A loop proline sits amid a small nonpolar patch on the target, a YCII-related domain-containing protein from Variovorax, with several arginines and an aspartate nearby. The binder facing it is a helical minibinder of 80 residues. All structures and binding outcomes here are computed predictions, not measurements.

Target sequence: MPIALDCRYRPGGARDRLPIRAVHLDYMIANQARVLHGGPSLVDGELVGMYLLLATDDPAQADDFLAGEPYARAGLFAEVRRTLFTGYLPEPREGFLQELRREASRAVAAPD

Starting binder: SNEEEEELYKLLYLALFGAAAKISEDLAEEVKKIYEEALSSGKSHEEAFNILYERFKDNPKLKDYLEQALQVAENQKKNQ

Folding the sequences together gives this model.
Amino acid sequence: MPIALDCRYRPGGARDRLPIRAVHLDYMIANQARVLHGGPSLVDGELVGMYLLLATDDPAQADDFLAGEPYARAGLFAEVRRTLFTGYLPEPREGFLQELRREASRAVAAPD
Amino acid sequence: SNEEEEELYKLLYLALFGAAAKISEDLAEEVKKIYEEALSSGKSHEEAFNILYERFKDNPKLKDYLEQALQVAENQKKNQ
Repeated sequence: MPIALDCRYRPGGARDRLPIRAVHLDYMIANQARVLHGGPSLVDGELVGMYLLLATDDPAQADDFLAGEPYARAGLFAEVRRTLFTGYLPEPREGFLQELRREASRAVAAPD
Repeated sequence: SNEEEEELYKLLYLALFGAAAKISEDLAEEVKKIYEEALSSGKSHEEAFNILYERFKDNPKLKDYLEQALQVAENQKKNQ
């Protein structure tokens, strides 16, 4: 069950990342096995941050990742939100959503 | 904070070293030697980076990076 990191740049941070972007990419290459998905976050086409889905549910490992991450080390983020992500899609097993759908219908029919 | 500024200068050095390595091994070795000697003499990462700036500010292949790097460092001071 992965930890999601939603990192948002401080004002000017997106531009200020550019001189250290190569170092950031080296870090991501060296540590890519620790990341299930990742990429830039955009709002209305504007780069606002970085979003990572880490291959761990251990907060200490997420903190270790951030401690070595060059944009975080340079202080470019105004906020980093950490959440535990539970993946329903793609389904972890055949019929998973149908089972949950049936449970939801039973809860309505027997409200206790 | 002073620790965040020192980390920034260290990262700016690492990026400069990588840029120099794309130009030539000799340039990368000079960049590294200057930086490491400054640190060995007790200078901060900021002081070591400023020595690199003064040495290479007129190099046409590194000038734009160095000017941009100092602007980022100044921006970070204001945002603390």

That proline is Pro19. From the binder's helix 4, Tyr65, Gln68 and Val72 gather around it, while Asn75 hydrogen-bonds to target Asp16, and Gln76 to target Arg10 and the Ala74 backbone. From the binder's helix 1, Leu11 rests against target Ile20, Pro70, Arg73 and Ala74, and Glu7 forms a salt bridge with Arg73.

Every change is made in the binder. Each trial begins from the baseline, the best design so far, and is compared with it.

## Trial 1: Glu7Phe, Leu14Asp, Val72Gly

Here's the takeaway for Glu7Phe, Leu14Asp and Val72Gly: predicted binding deteriorates sharply. No reliable complex emerges, so any explanation is inference. Phenylalanine cannot keep the salt bridge to target Arg73, aspartate brings a charge near nonpolar Val23, and glycine has no side chain to cover Asp16 and Pro19.

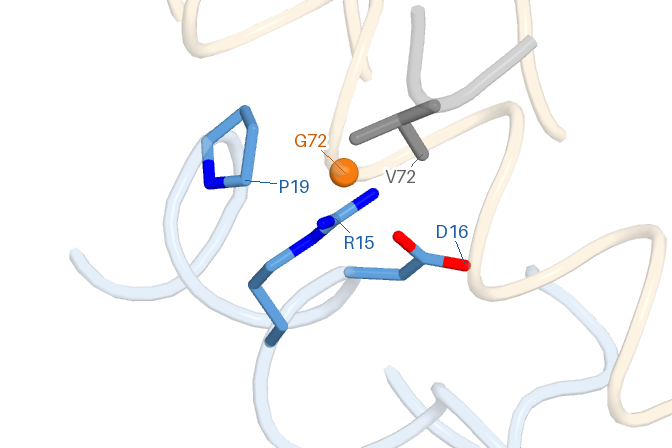
Val72Gly is overlaid on the earlier pose, with the old side chain gray, the new residue orange, and target Arg15, Asp16 and Pro19 blue. Only one of the repeated predictions is pictured each time, with dashes for its possible hydrogen bonds; the description keeps to bonds found in a majority of the models.

## Trial 2: Glu7Asp, Gln71Asp, Asn75Trp

With Glu7Asp, Gln71Asp and Asn75Trp, modelled binding comes out weaker than the baseline's. Binder Asp7 keeps the salt bridge, and position 71 has no lasting contact either way. The tryptophan leaves target Asp16 for Arg10, which loses its hydrogen bond to binder Gln76. Binder Leu11 and Leu12 also leave target Ile20, and these losses probably outweigh a new contact with Ala74.

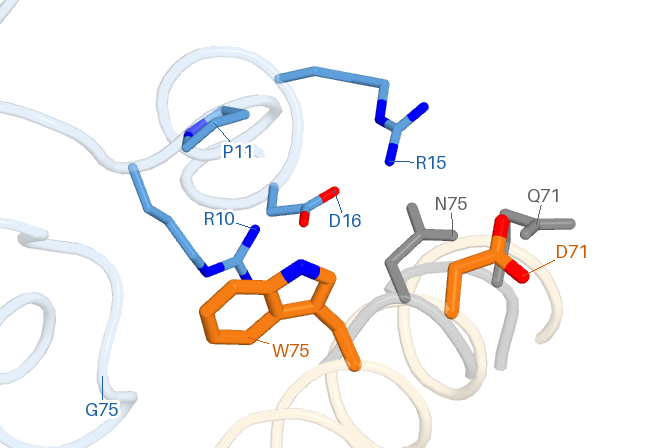
Asn75Trp and Gln71Asp are shown with target Arg10, Arg15 and Asp16.

## Trial 3: Leu11Ala, Glu37Lys, Gln68Tyr

If you make Leu11Ala, Glu37Lys and Gln68Tyr, predicted binding goes down steeply, and the binder can no longer be placed with confidence. Alanine is probably too short to fill leucine's place between target Ile20 and Pro70. However, tyrosine also replaces a residue touching target Pro19, so the blame cannot be assigned.

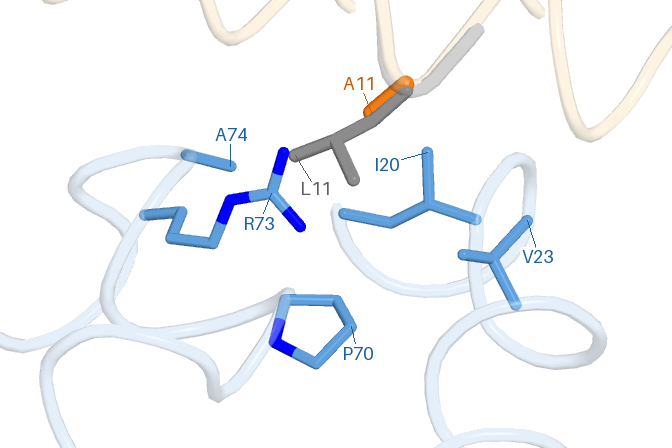
Leu11Ala is overlaid on the earlier pose among target Ile20, Pro70, Arg73 and Ala74.

## Trial 4: Tyr65Ser, Asn79Leu

For Tyr65Ser and Asn79Leu, the predicted direction of binding is sharply downward, with no dependable pose. In the baseline, the tyrosine both lies against target Pro19 and hydrogen-bonds to its backbone. Serine keeps a hydroxyl but probably lacks the reach, though the leucine introduced near target Arg10 may also contribute.

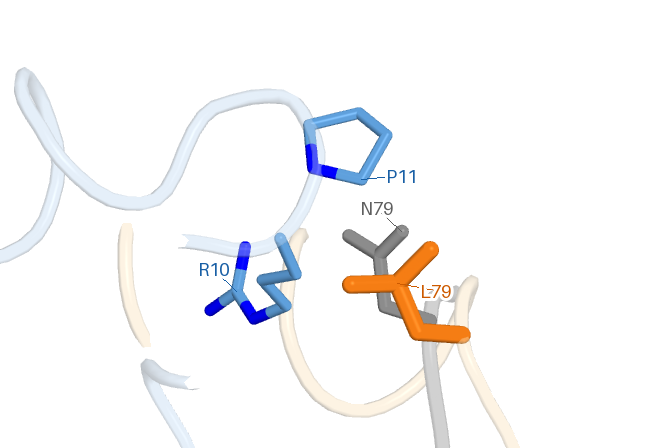
Asn79Leu appears with target Arg10 and Pro11.

## Trial 5: Asp26Glu, Leu70Lys, Asn75Asp

The binder is altered by Asp26Glu, Leu70Lys and Asn75Asp. Its predicted grip is greatly loosened, leaving its placement uncertain. Of the replaced residues, only Asn75 steadily touches the target. Aspartate there would face the like-charged target Asp16, a plausible repulsion, while lysine at 70 might disturb the binder's own fold.

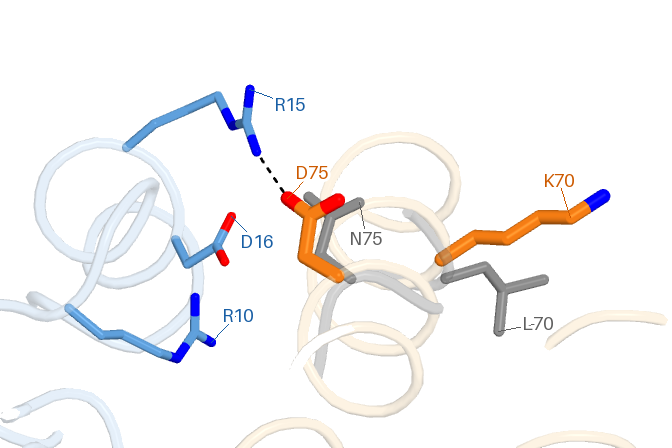
Asn75Asp and Leu70Lys are shown with target Arg10, Arg15 and Asp16.

## Trial 6: Asn75Arg

Here's the takeaway for Asn75Arg: predicted binding improves. The hydrogen bond to target Asp16 gives way to a salt bridge, and the long side chain lies against both Asp16 and Arg15. That pairing apparently outweighs the nearby positive charge of Arg15. Binder Glu7 and Leu8 also gain packing against target Arg73 and Ala74, respectively. Asn75Arg is carried forward into the baseline.

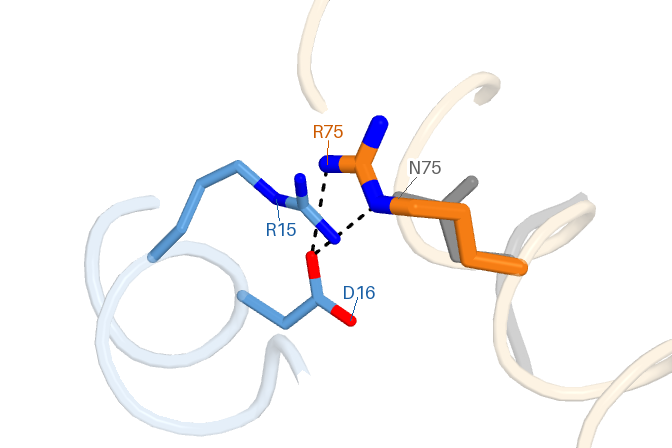
Asn75Arg appears with target Arg15 and Asp16.

## Trial 7: Gln68Leu, Gln76Ala

With Gln68Leu and Gln76Ala, computed binding comes out far weaker than the baseline's. Leucine still touches target Pro19, but alanine only grazes Arg10 and gives up the hydrogen bonds to it and to the Ala74 backbone. That is the most visible loss, although this trial cannot separate the changes.

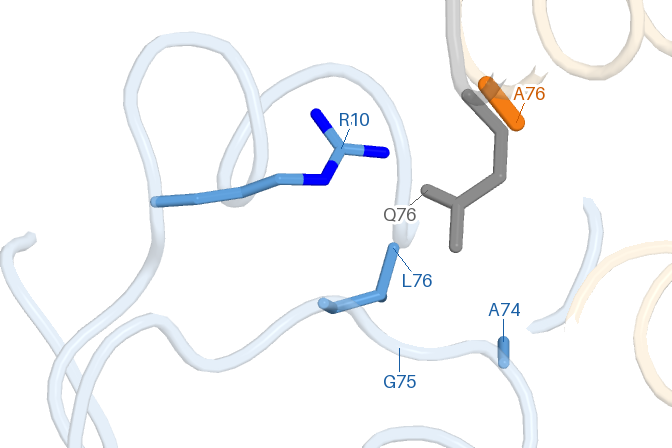
Gln76Ala is shown with target Arg10, Ala74, Gly75 and Leu76.

## Trial 8: Glu67Lys

If you make Glu67Lys, predicted binding goes down. Neither side chain at this helix 4 position steadily touches the target, so contacts do not explain the result. One possibility is that turning a negative charge positive is unfavorable, even at a distance, for an arginine-rich site.

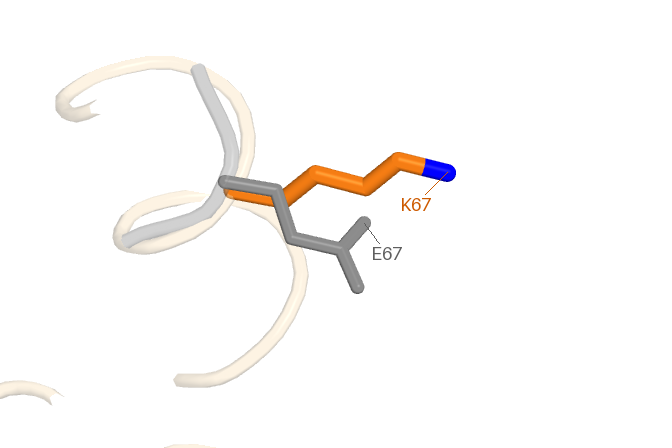
Glu67Lys is shown with no target residue near enough to draw.

## Trial 9: Glu6Lys, Arg75Asn, Gln76Tyr

For Glu6Lys, Arg75Asn and Gln76Tyr, the direction of modelled binding is steeply downward. The restored asparagine only brushes target Arg15 and Asp16, and tyrosine leans on Arg10 without glutamine's hydrogen bonds. Binder Tyr65 also loses its bond to target Pro19. With position 6 out of steady contact, these lost polar links are the likelier cause.

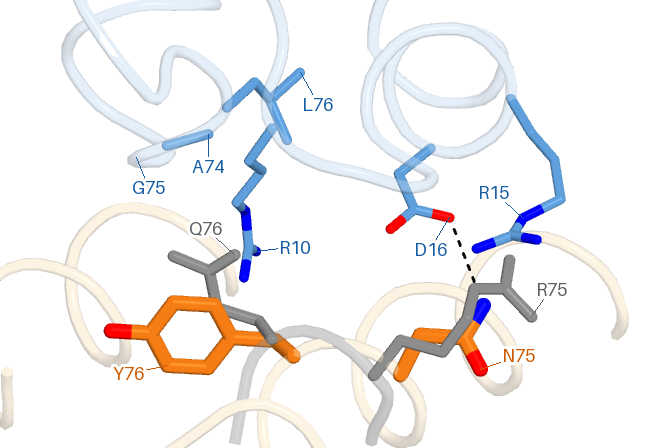
Gln76Tyr and Arg75Asn appear with target Arg10, Arg15, Asp16 and Ala74.

## Trial 10: Arg75Tyr

The binder is altered by Arg75Tyr, and its predicted grip becomes much looser. Tyrosine gives up the salt bridge to target Asp16, instead lying against Arg10 and hydrogen-bonding to the Pro11 backbone. Binder Tyr65 loses its hydrogen bond, and helix 1 loses some packing. Like tryptophan earlier, an aromatic side chain here finds new partners that seem a poor exchange for target Asp16.

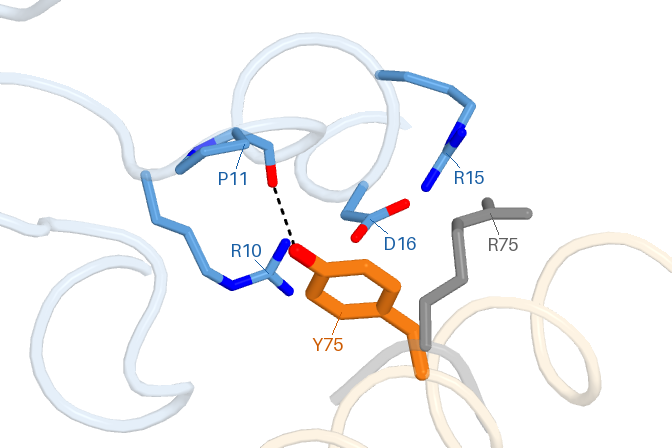
Arg75Tyr is shown with target Arg10, Pro11, Arg15 and Asp16.

## Trial 11: Glu4Arg, Glu7Arg, Asn79Tyr

Here's the takeaway for Glu4Arg, Glu7Arg and Asn79Tyr: computed binding deteriorates severely. Binder Arg4 still touches target Gly75, and the tyrosine covers target Arg10 and Pro11. Binder Arg7 hydrogen-bonds to the backbone of target Arg73 but puts a like charge where the salt bridge was. That reversal is a reasonable suspect, alongside the loss of binder Tyr65's hydrogen bond.

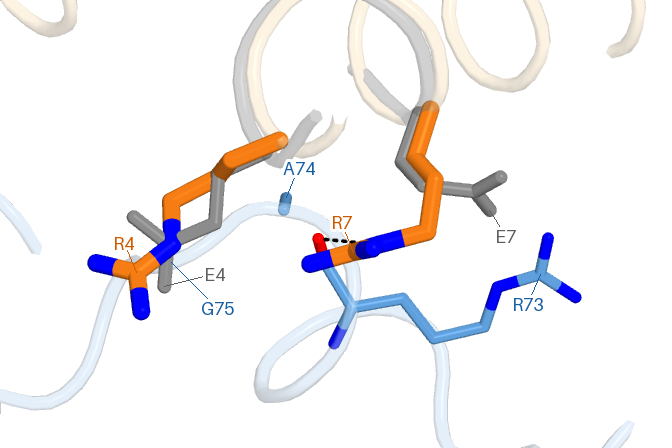
Glu4Arg and Glu7Arg appear with target Arg73, Ala74 and Gly75.

## Trial 12: Glu4Asn

With Glu4Asn, predicted binding comes out about equal to the baseline's. Near the start of helix 1, glutamate rests on target Gly75, whereas asparagine only skims Arg73, Ala74 and Gly75. The glutamate forms no salt bridge, which may be why its charge is dispensable. The baseline is unchanged.

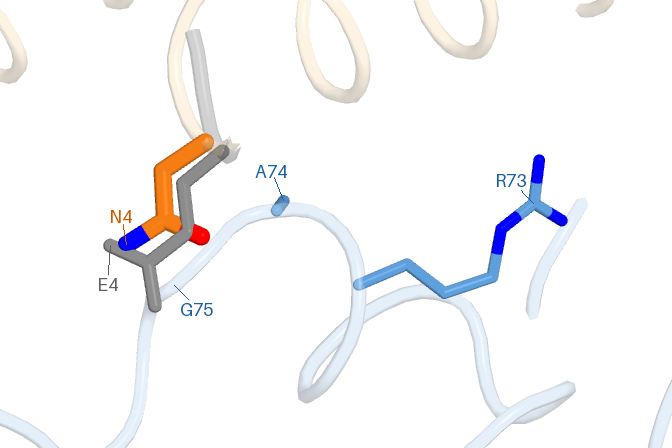
Glu4Asn is shown with target Arg73, Ala74 and Gly75.

## Trial 13: Val31Ile, Pro60Glu, Gln76Lys

If you make Val31Ile, Pro60Glu and Gln76Lys, modelled binding goes down. Positions 31, in helix 2, and 60, in a loop, have no lasting target contact. Lysine drops glutamine's hydrogen bonds and sets a positive charge beside target Arg10, which also parts from binder Asn79. That mismatch is a plausible cause, though it is not tested alone.

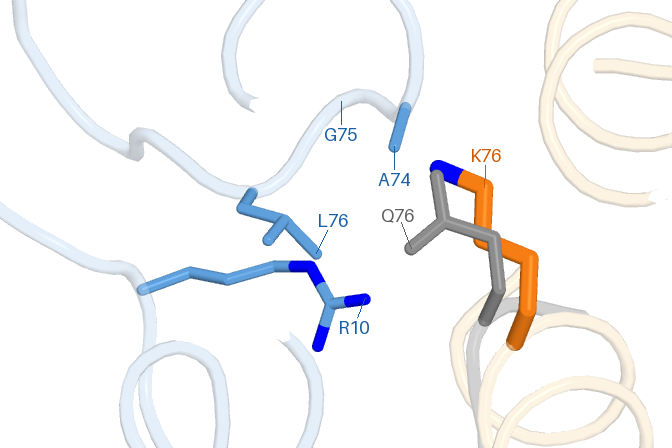
Gln76Lys appears with target Arg10, Ala74, Gly75 and Leu76.

## Trial 14: Glu4Asn, Glu5Leu, Leu70Met

For Glu4Asn, Glu5Leu and Leu70Met, the predicted direction of binding is upward. Binder Asn4 now settles against target Ala74 and Gly75, and binder Leu8 reaches target Ile20. Positions 5 and 70 make no steady target contact, but since Glu4Asn alone is neutral, one or both may help indirectly, perhaps by adjusting how the helices sit. All three changes join the baseline.

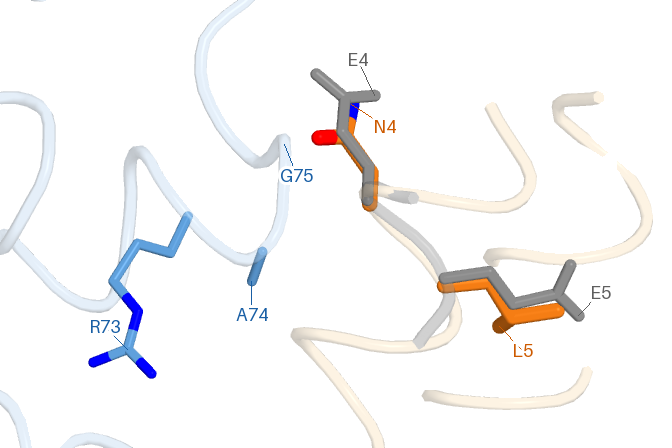
Glu4Asn and Glu5Leu are shown with target Arg73, Ala74 and Gly75.

## Trial 15: Gln68Leu

The binder is altered by Gln68Leu. Its computed grip is greatly loosened. Both side chains lie against target Pro19, so the contacts offer no explanation. The result does caution against blaming trial 7 on Gln76Ala alone, and against assuming that a nonpolar target residue always prefers a nonpolar partner.

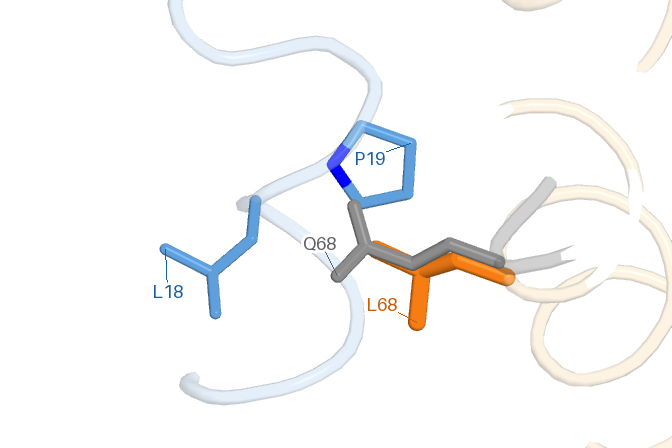
Gln68Leu appears with target Leu18 and Pro19.

## Trial 16: Gln76Tyr

Here's the takeaway for Gln76Tyr: predicted binding deteriorates sharply. Tyrosine keeps a hydrogen bond to the target's Ala74 backbone and touches its Leu76, but loses the bond to Arg10. Binder Asn4 and Glu7 lose packing too. Glutamine's amide can donate and accept hydrogen bonds through separate atoms, which probably lets it link Arg10 and Ala74 as alanine, lysine and tyrosine do not.

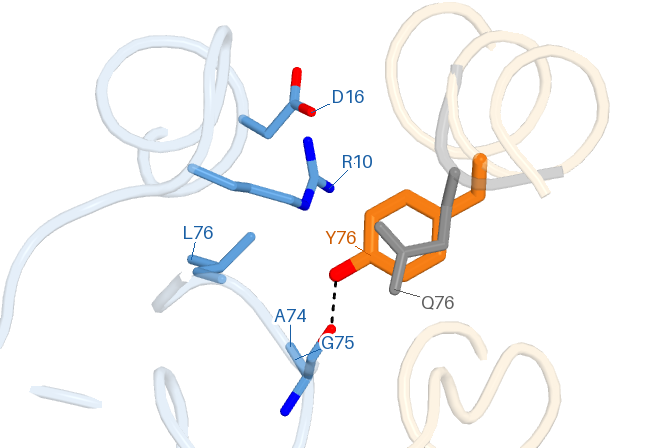
Gln76Tyr is shown with target Arg10, Ala74 and Leu76.

## Trial 17: Leu12Ile, Glu29Asp

With Leu12Ile and Glu29Asp, modelled binding comes out stronger than the baseline's. Leucine rests on target Pro19 and Ile20, whereas isoleucine merely grazes Ile20. Position 29, in helix 2, stays out of steady contact. Binder Leu11 leaves target Ala74, while binder Asn4 gains a hydrogen bond to the target's Arg73 backbone. Helix 1 may be shifting favorably, but the contacts do not clearly explain the gain. Both changes are carried forward.

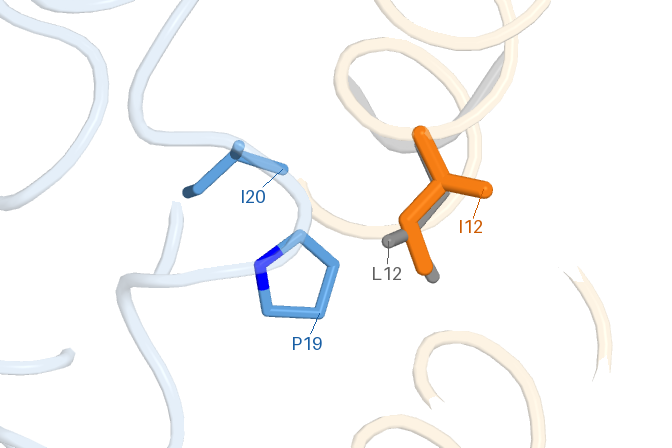
Leu12Ile appears with target Pro19 and Ile20.

## Trial 18: Leu11Asp, Ala15Arg

If you make Leu11Asp and Ala15Arg, predicted binding goes down drastically, and no trustworthy complex results. Aspartate would bury a charge where leucine meets target Ile20 and Pro70, a cost that nearby Arg73 may not offset. Arginine might also crowd target Pro19 and Val23, which alanine only just reaches.

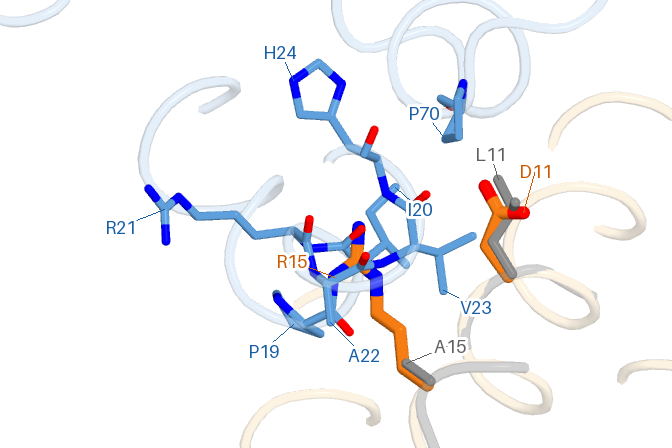
Leu11Asp and Ala15Arg are overlaid on the earlier pose with target Pro19, Ile20, Val23 and Pro70.

## Trial 19: Leu14Val, Ala15Glu

For Leu14Val and Ala15Glu, predicted binding shows no clear movement either way. Valine keeps leucine's contact with target Val23. Glutamate spreads across target Pro19, Ile20, Ala22 and Val23, hydrogen-bonding to the backbone of the latter two. The cost of stripping water from its charge, or of shortening Leu14 in the binder, may cancel those gains. Neither change is kept.

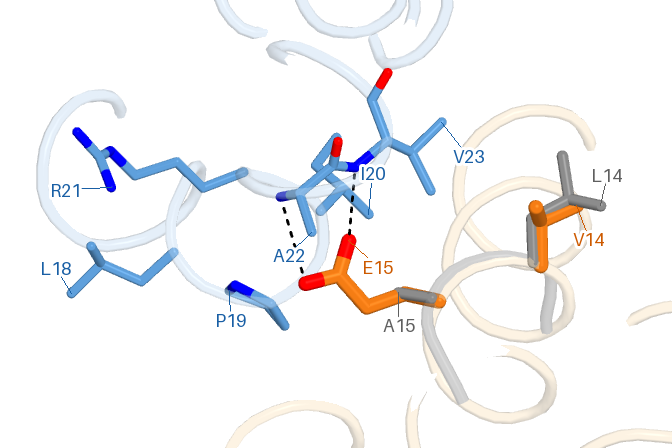
Ala15Glu and Leu14Val are shown with target Pro19, Ile20, Ala22 and Val23.

## The design and its target

The best design is the one from trial 17, predicted to bind far better than the start. It carries Glu4Asn, Glu5Leu, Leu12Ile, Glu29Asp, Leu70Met and Asn75Arg.

Final binder: SNENLEELYKLIYLALFGAAAKISEDLADEVKKIYEEALSSGKSHEEAFNILYERFKDNPKLKDYLEQAMQVAERQKKNQ

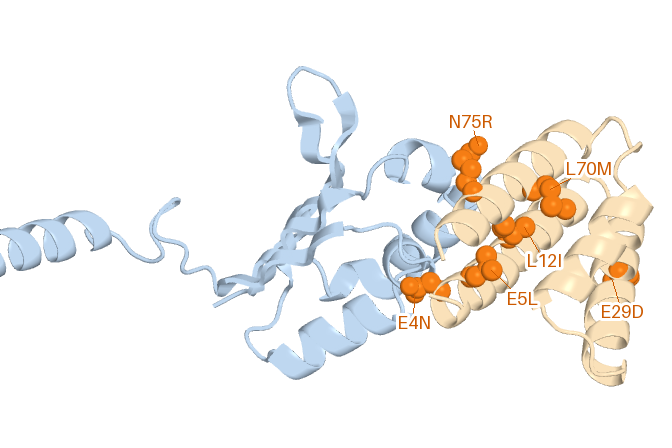
The whole final complex shows the target in pale blue and the binder in pale orange, with side chains that differ from the start as orange spheres.

On helix 4, the predictions favor well-matched polar side chains: arginine at 75 to pair with target Asp16, and glutamine at 76 to link target Arg10 with the Ala74 backbone. Around target Pro19, they favor glutamine over leucine at binder position 68. Binder Tyr65 and Val72 also look worth keeping, though they are changed only in combinations.

On helix 1, where the evidence also comes mostly from combined changes, the favored pattern is leucine at 11 against target Ile20 and Pro70, and an acidic residue at 7 facing target Arg73. Nonpolar side chains at binder positions 8 and 14 extend the contact, and asparagine at 4 can reach the target's backbone.

The predictions argue against aromatic residues at 75 or 76, and more tentatively against small or charged residues at 11 and positive charges at 7, 67 or 76. Overall, they favor a binder that covers the Pro19 and Ile20 patch and gives the target's Arg10, Asp16 and Arg73 each a complementary partner.